Q: The target is small, acid-soluble spore protein 1 from Bacillus cereus: MGKNNSGSRNEVLVRGAEQALDQMKYEIAQEFGVQLGADTTARSNGSVGGEITKRLVAMAEQQLGGRANR

The starting design is an 80-residue minibinder: SEKWIEEAAELLAKALFKAILEDAGADPETKKENLRQLEDHEDVIIKMFVEKFKKRIRKFASGKNGKIVKEAFKLLLANQ

How does it sit?

A: Its three helices meet a mostly helical target surface, with helix 2 supplying most contacts. All structures and outcomes here are computed, with each effect judged from a predicted interface rather than measured. Each variant is built on and compared with the baseline, the best design so far.

Q: What does Arg56→Met do in binder helix 2?

A: Arg56 lies against target Met24 and Ile28 and forms salt bridges with Glu27 and Glu31. The variant underperforms in silico. No reliable pose emerges, so the lost charge pairing is only a plausible cause.

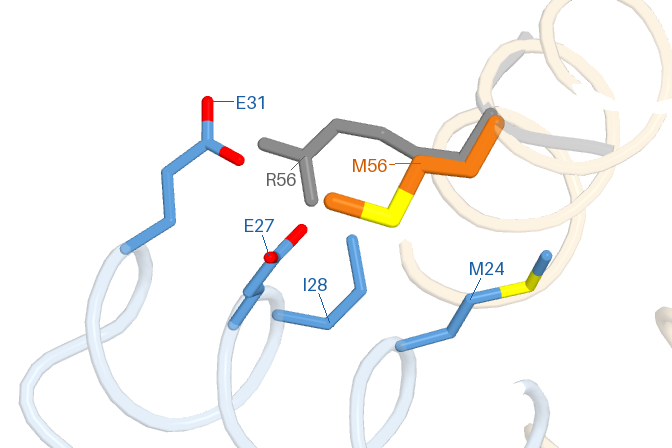
Arg56→Met, with the old side chain gray, the new orange, and target Met24, Glu27, Ile28 and Glu31 blue. Throughout, dashed lines are the polar contacts of just the one model drawn; the discussion ignores those that don't recur across predictions.

Q: And Phe53→Leu, a turn away?

A: Phe53 rests on target Met24, Lys25 and Ile28. Predicted affinity is lower with leucine. The binder's placement is uncertain, but a smaller side chain may cover this patch less well.

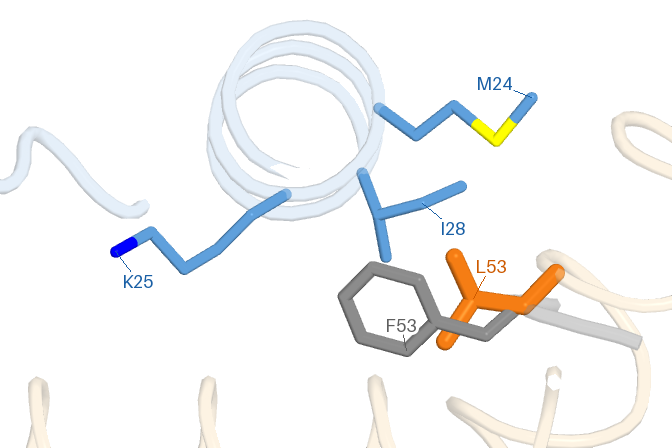
Phe53→Leu beside target Met24, Lys25 and Ile28.

Q: What about Leu16→Thr with Ala26→Tyr, in helix 1?

A: Leu16 contacts target Ala29 and Leu36, while Ala26 grazes Ser44, Asn45 and Gly46. The predicted effect is neutral. Both new residues touch only lightly, though new contacts from binder Ala19 and Asp27 may compensate.

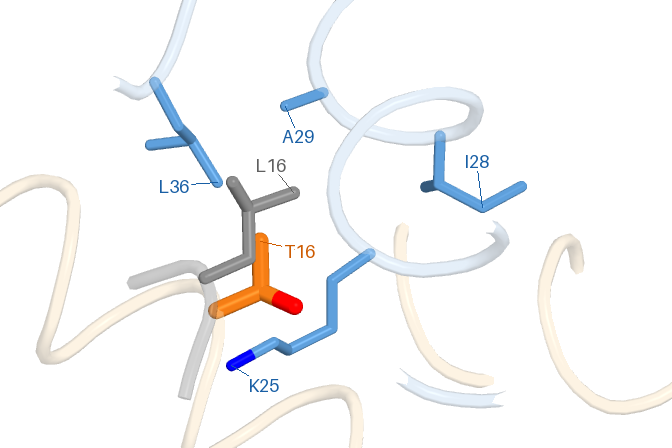
Leu16→Thr among target Lys25, Ile28, Ala29 and Leu36.

Q: How does Asn79→Leu fare in helix 3?

A: Asn79 only brushes target Val14. Predicted affinity stays about level. Leucine finds no lasting contact, suggesting a peripheral position.

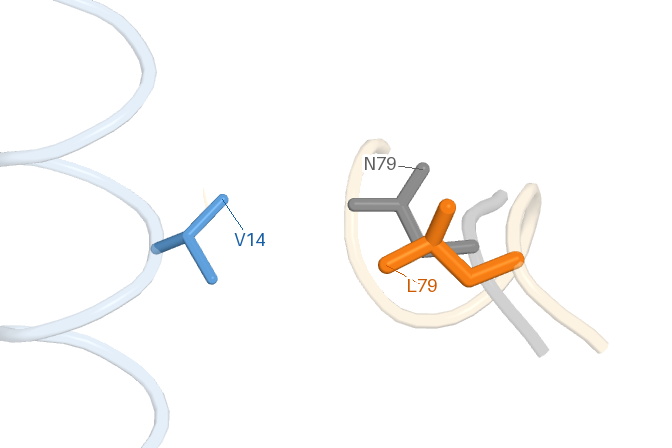
Asn79→Leu with target Val14.

Q: And Leu76→Val, in the same helix?

A: Leu76 meets target Glu18 and Leu21. There is no clear predicted gain or loss. Valine keeps both and adds Val14 and Ala17, so a smaller nonpolar residue seems adequate.

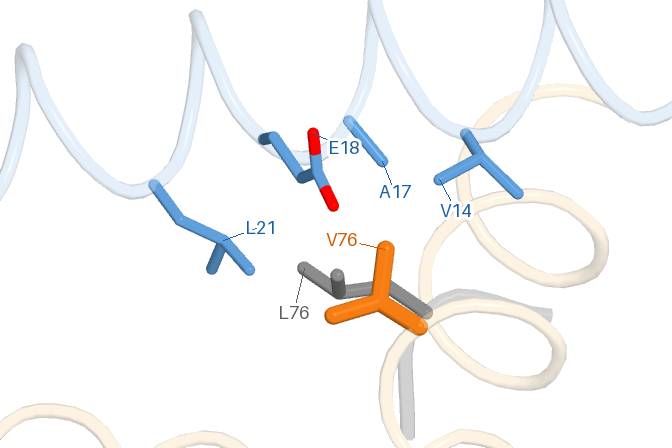
Leu76→Val near target Val14, Ala17, Glu18 and Leu21.

Q: What happens with Ala26→Asp?

A: Ala26 skims the target from Ser44 to Gly46. The variant roughly matches the baseline in silico. Aspartate settles against target Gly46, while a hydrogen bond gained elsewhere may offset a lost salt bridge.

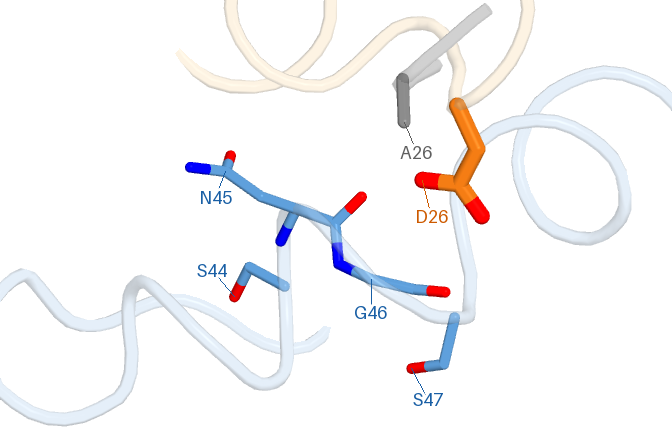
Ala26→Asp alongside target Ser44 through Ser47.

Q: What about His41→Tyr in helix 2?

A: His41 sits on target Val57 and Ala60. The replacement brings a slight predicted gain and enters the baseline. Tyrosine keeps those contacts, reaches Leu64 and hydrogen-bonds to Glu61, which may account for the small advantage.

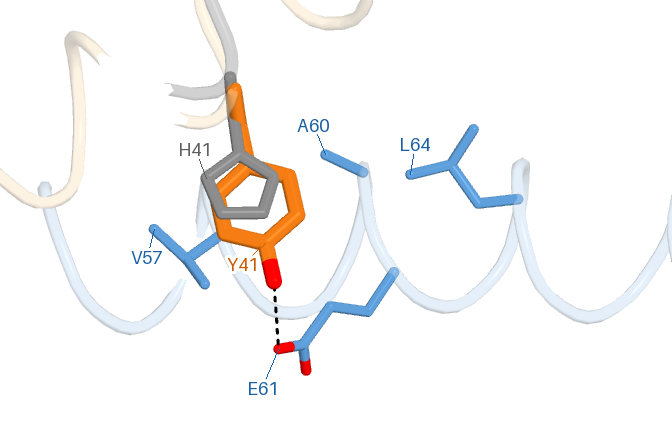
His41→Tyr facing target Val57, Ala60, Glu61 and Leu64.

Q: And Tyr41→Val?

A: Tyr41 spans target Val57, Ala60, Glu61 and Leu64. Predicted affinity hardly moves, and tyrosine stays. Valine touches just Val57 and Ala60, suggesting that the extra reach adds little.

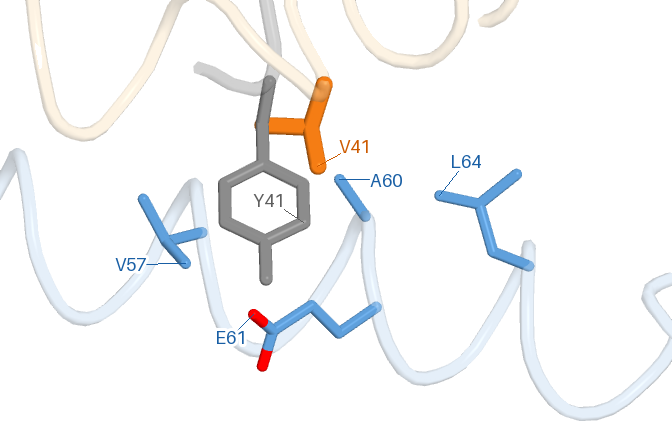
Tyr41→Val facing target Val57, Ala60, Glu61 and Leu64.

Q: How about Arg56→Asn with Ala72→Val?

A: Arg56 pairs with target Glu27 and Glu31, and Ala72, in helix 3, touches target Leu13. The predicted effect is negative, with no dependable pose. Losing arginine is a likely cause, but the two replacements cannot be separated.

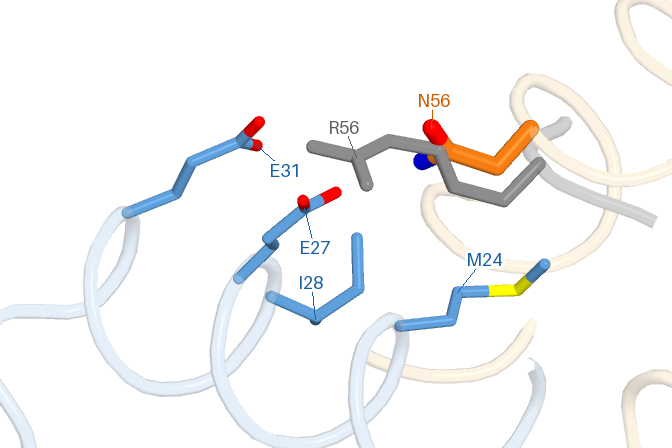
Arg56→Asn with target Met24, Glu27, Ile28 and Glu31.

Q: What do Asp23→Ile and Phe60→Leu do together?

A: Asp23, in helix 1, grazes target Gln35 and Gly49, while Phe60, in helix 2, covers target Ala20 and Met24. The pair outperforms the baseline in silico, and both carry forward. Ile23 nestles against target Leu36 and Thr40, Leu60 scarcely reaches Met24, and binder Asp27 hydrogen-bonds to the target backbone at Val48 and Gly49. Better nonpolar packing at position 23 could explain this, though neither replacement is tested alone.

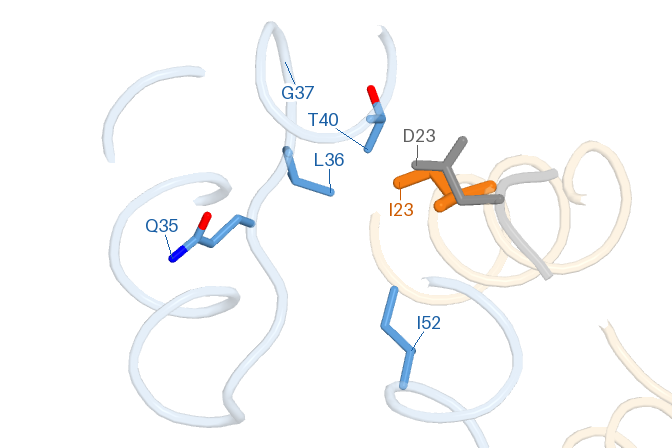
Asp23→Ile among target Gln35, Leu36, Gly37, Thr40 and Ile52.

Q: And the reversal, Tyr41→His?

A: Tyr41 still spans its patch and hydrogen-bonds to target Glu61. The predicted effect is negligible, so tyrosine remains. Histidine touches Ala60 and Glu61 without that bond, again implying a weak preference at most.

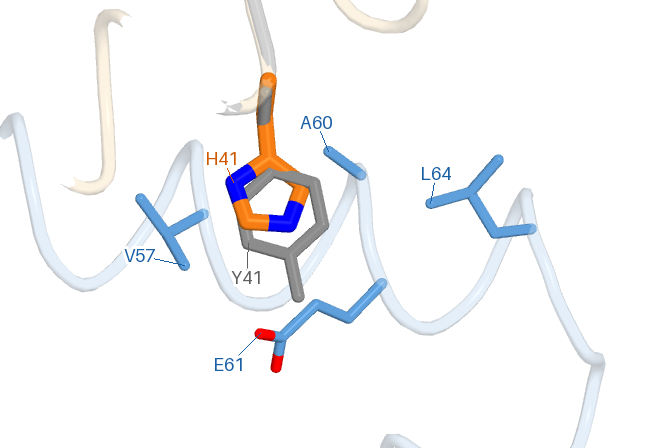
Tyr41→His facing target Val57, Ala60, Glu61 and Leu64.

Q: What about Arg56→His with Ile57→Met?

A: Both original residues contact target Met24, and Arg56 also meets Ile28 and the two glutamates. The result is a predicted loss. His56 retains the packing without the salt bridges, while Met57 adds target Leu21. The missing bridges may be responsible, although Met57 could contribute.

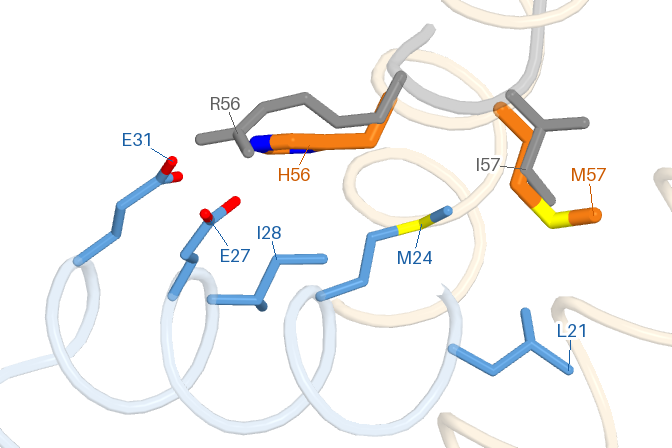
Arg56→His and Ile57→Met with target Leu21, Met24, Glu27, Ile28 and Glu31.

Q: And Arg56→Tyr alone?

A: Arginine lies across target Met24 and Ile28, pairing with Glu27 and Glu31. With tyrosine, predicted affinity is lower. It touches Met24 and hydrogen-bonds to Glu27, but a neutral hydroxyl apparently cannot stand in for a positive charge between two acids.

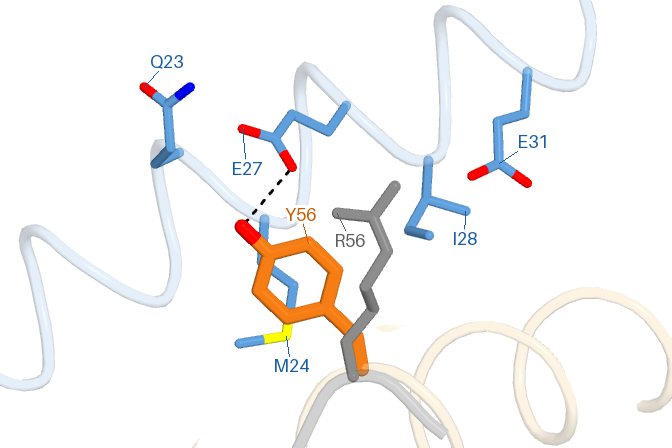
Arg56→Tyr near target Met24, Glu27, Ile28 and Glu31.

Q: How does Met48→Leu fare in helix 2?

A: Met48 fits against target Phe32, Met59 and Gln63. The variant slightly underperforms in silico. Leucine keeps Phe32 and Gln63 but misses Met59, perhaps because it is shorter and less flexible.

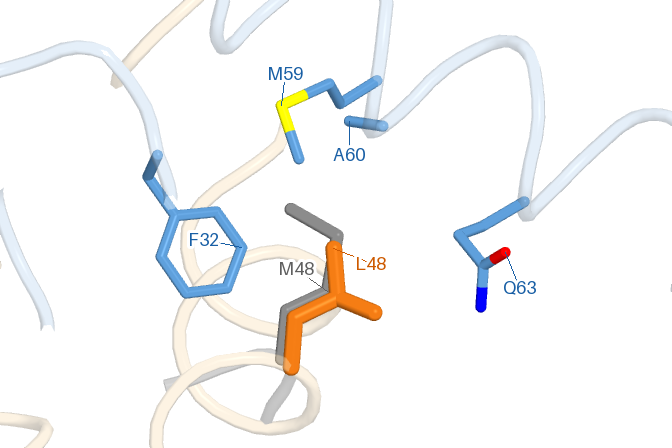
Met48→Leu among target Phe32, Met59, Ala60 and Gln63.

Q: What does Ala19→Asp do in helix 1?

A: Ala19 has no consistent target contact. The predicted gain is large, and aspartate joins the baseline. It forms a salt bridge with target Lys25, probably the main benefit. Binder Ile23 also reaches target Ile52, and Asp27 trades a hydrogen bond to the target backbone at Val48 for one at Gly50.

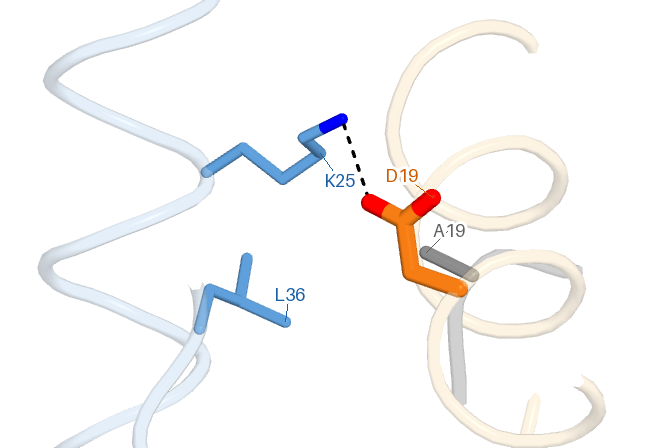
Ala19→Asp beside target Lys25 and Leu36.

Q: And Leu12→Gly, in the same helix?

A: Leu12 leans on target Leu21. The predicted effect is positive, and glycine is kept. It hardly touches Leu21, but binder Leu11 now does, while Leu16 reaches target Ile28 and Asp19 sits against Lys25. Removing bulk may let the helix settle closer, despite glycine's usual cost to helix stability.

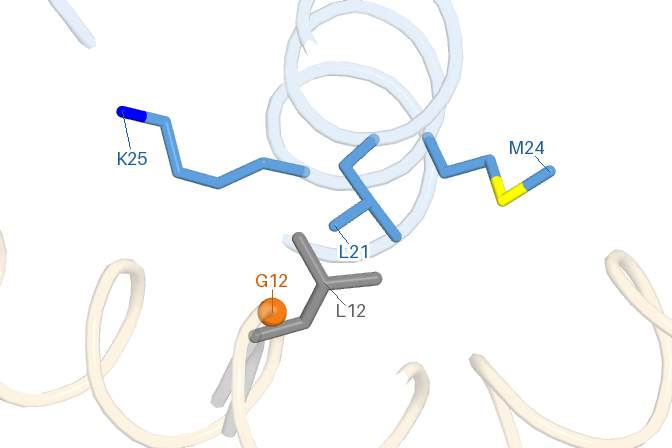
Leu12→Gly near target Leu21, Met24 and Lys25.

Q: Which design ranks highest overall?

A: The one carrying Leu12→Gly, Ala19→Asp, Asp23→Ile, His41→Tyr and Phe60→Leu, with a confidently modelled interface and far higher predicted affinity than the start: SEKWIEEAAELGAKALFKDILEIAGADPETKKENLRQLEDYEDVIIKMFVEKFKKRIRKLASGKNGKIVKEAFKLLLANQ

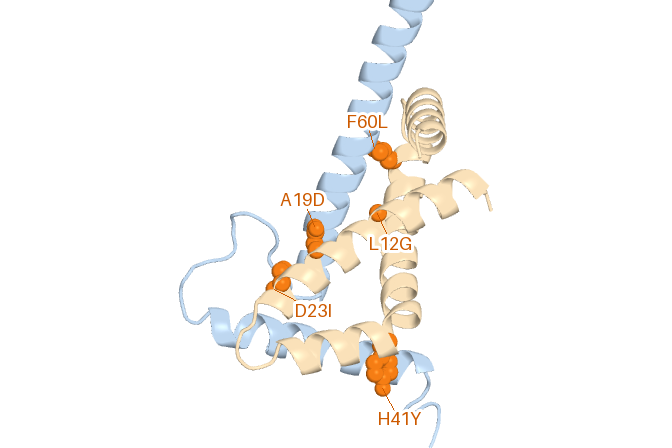
The final complex, with the target pale blue, the binder pale orange and the changed side chains as orange spheres.

Q: What does this target want from a binder?

A: The predictions favor nonpolar packing flanked by matched charges. On binder helix 2, that means aromatic Phe53 against target Met24 and Ile28, flexible Met48 by target Phe32 and Met59, and positive Arg56 between target Glu27 and Glu31. On helix 1, they favor acidic Asp19 opposite target Lys25, little bulk at position 12, and nonpolar Ile23, whose support comes only alongside Leu60. Binder positions 26, 41, 76 and 79 appear tolerant, with a marginal preference for tyrosine at 41. The predictions argue against leucine at 53, more mildly against leucine at 48, and consistently against giving up arginine at 56.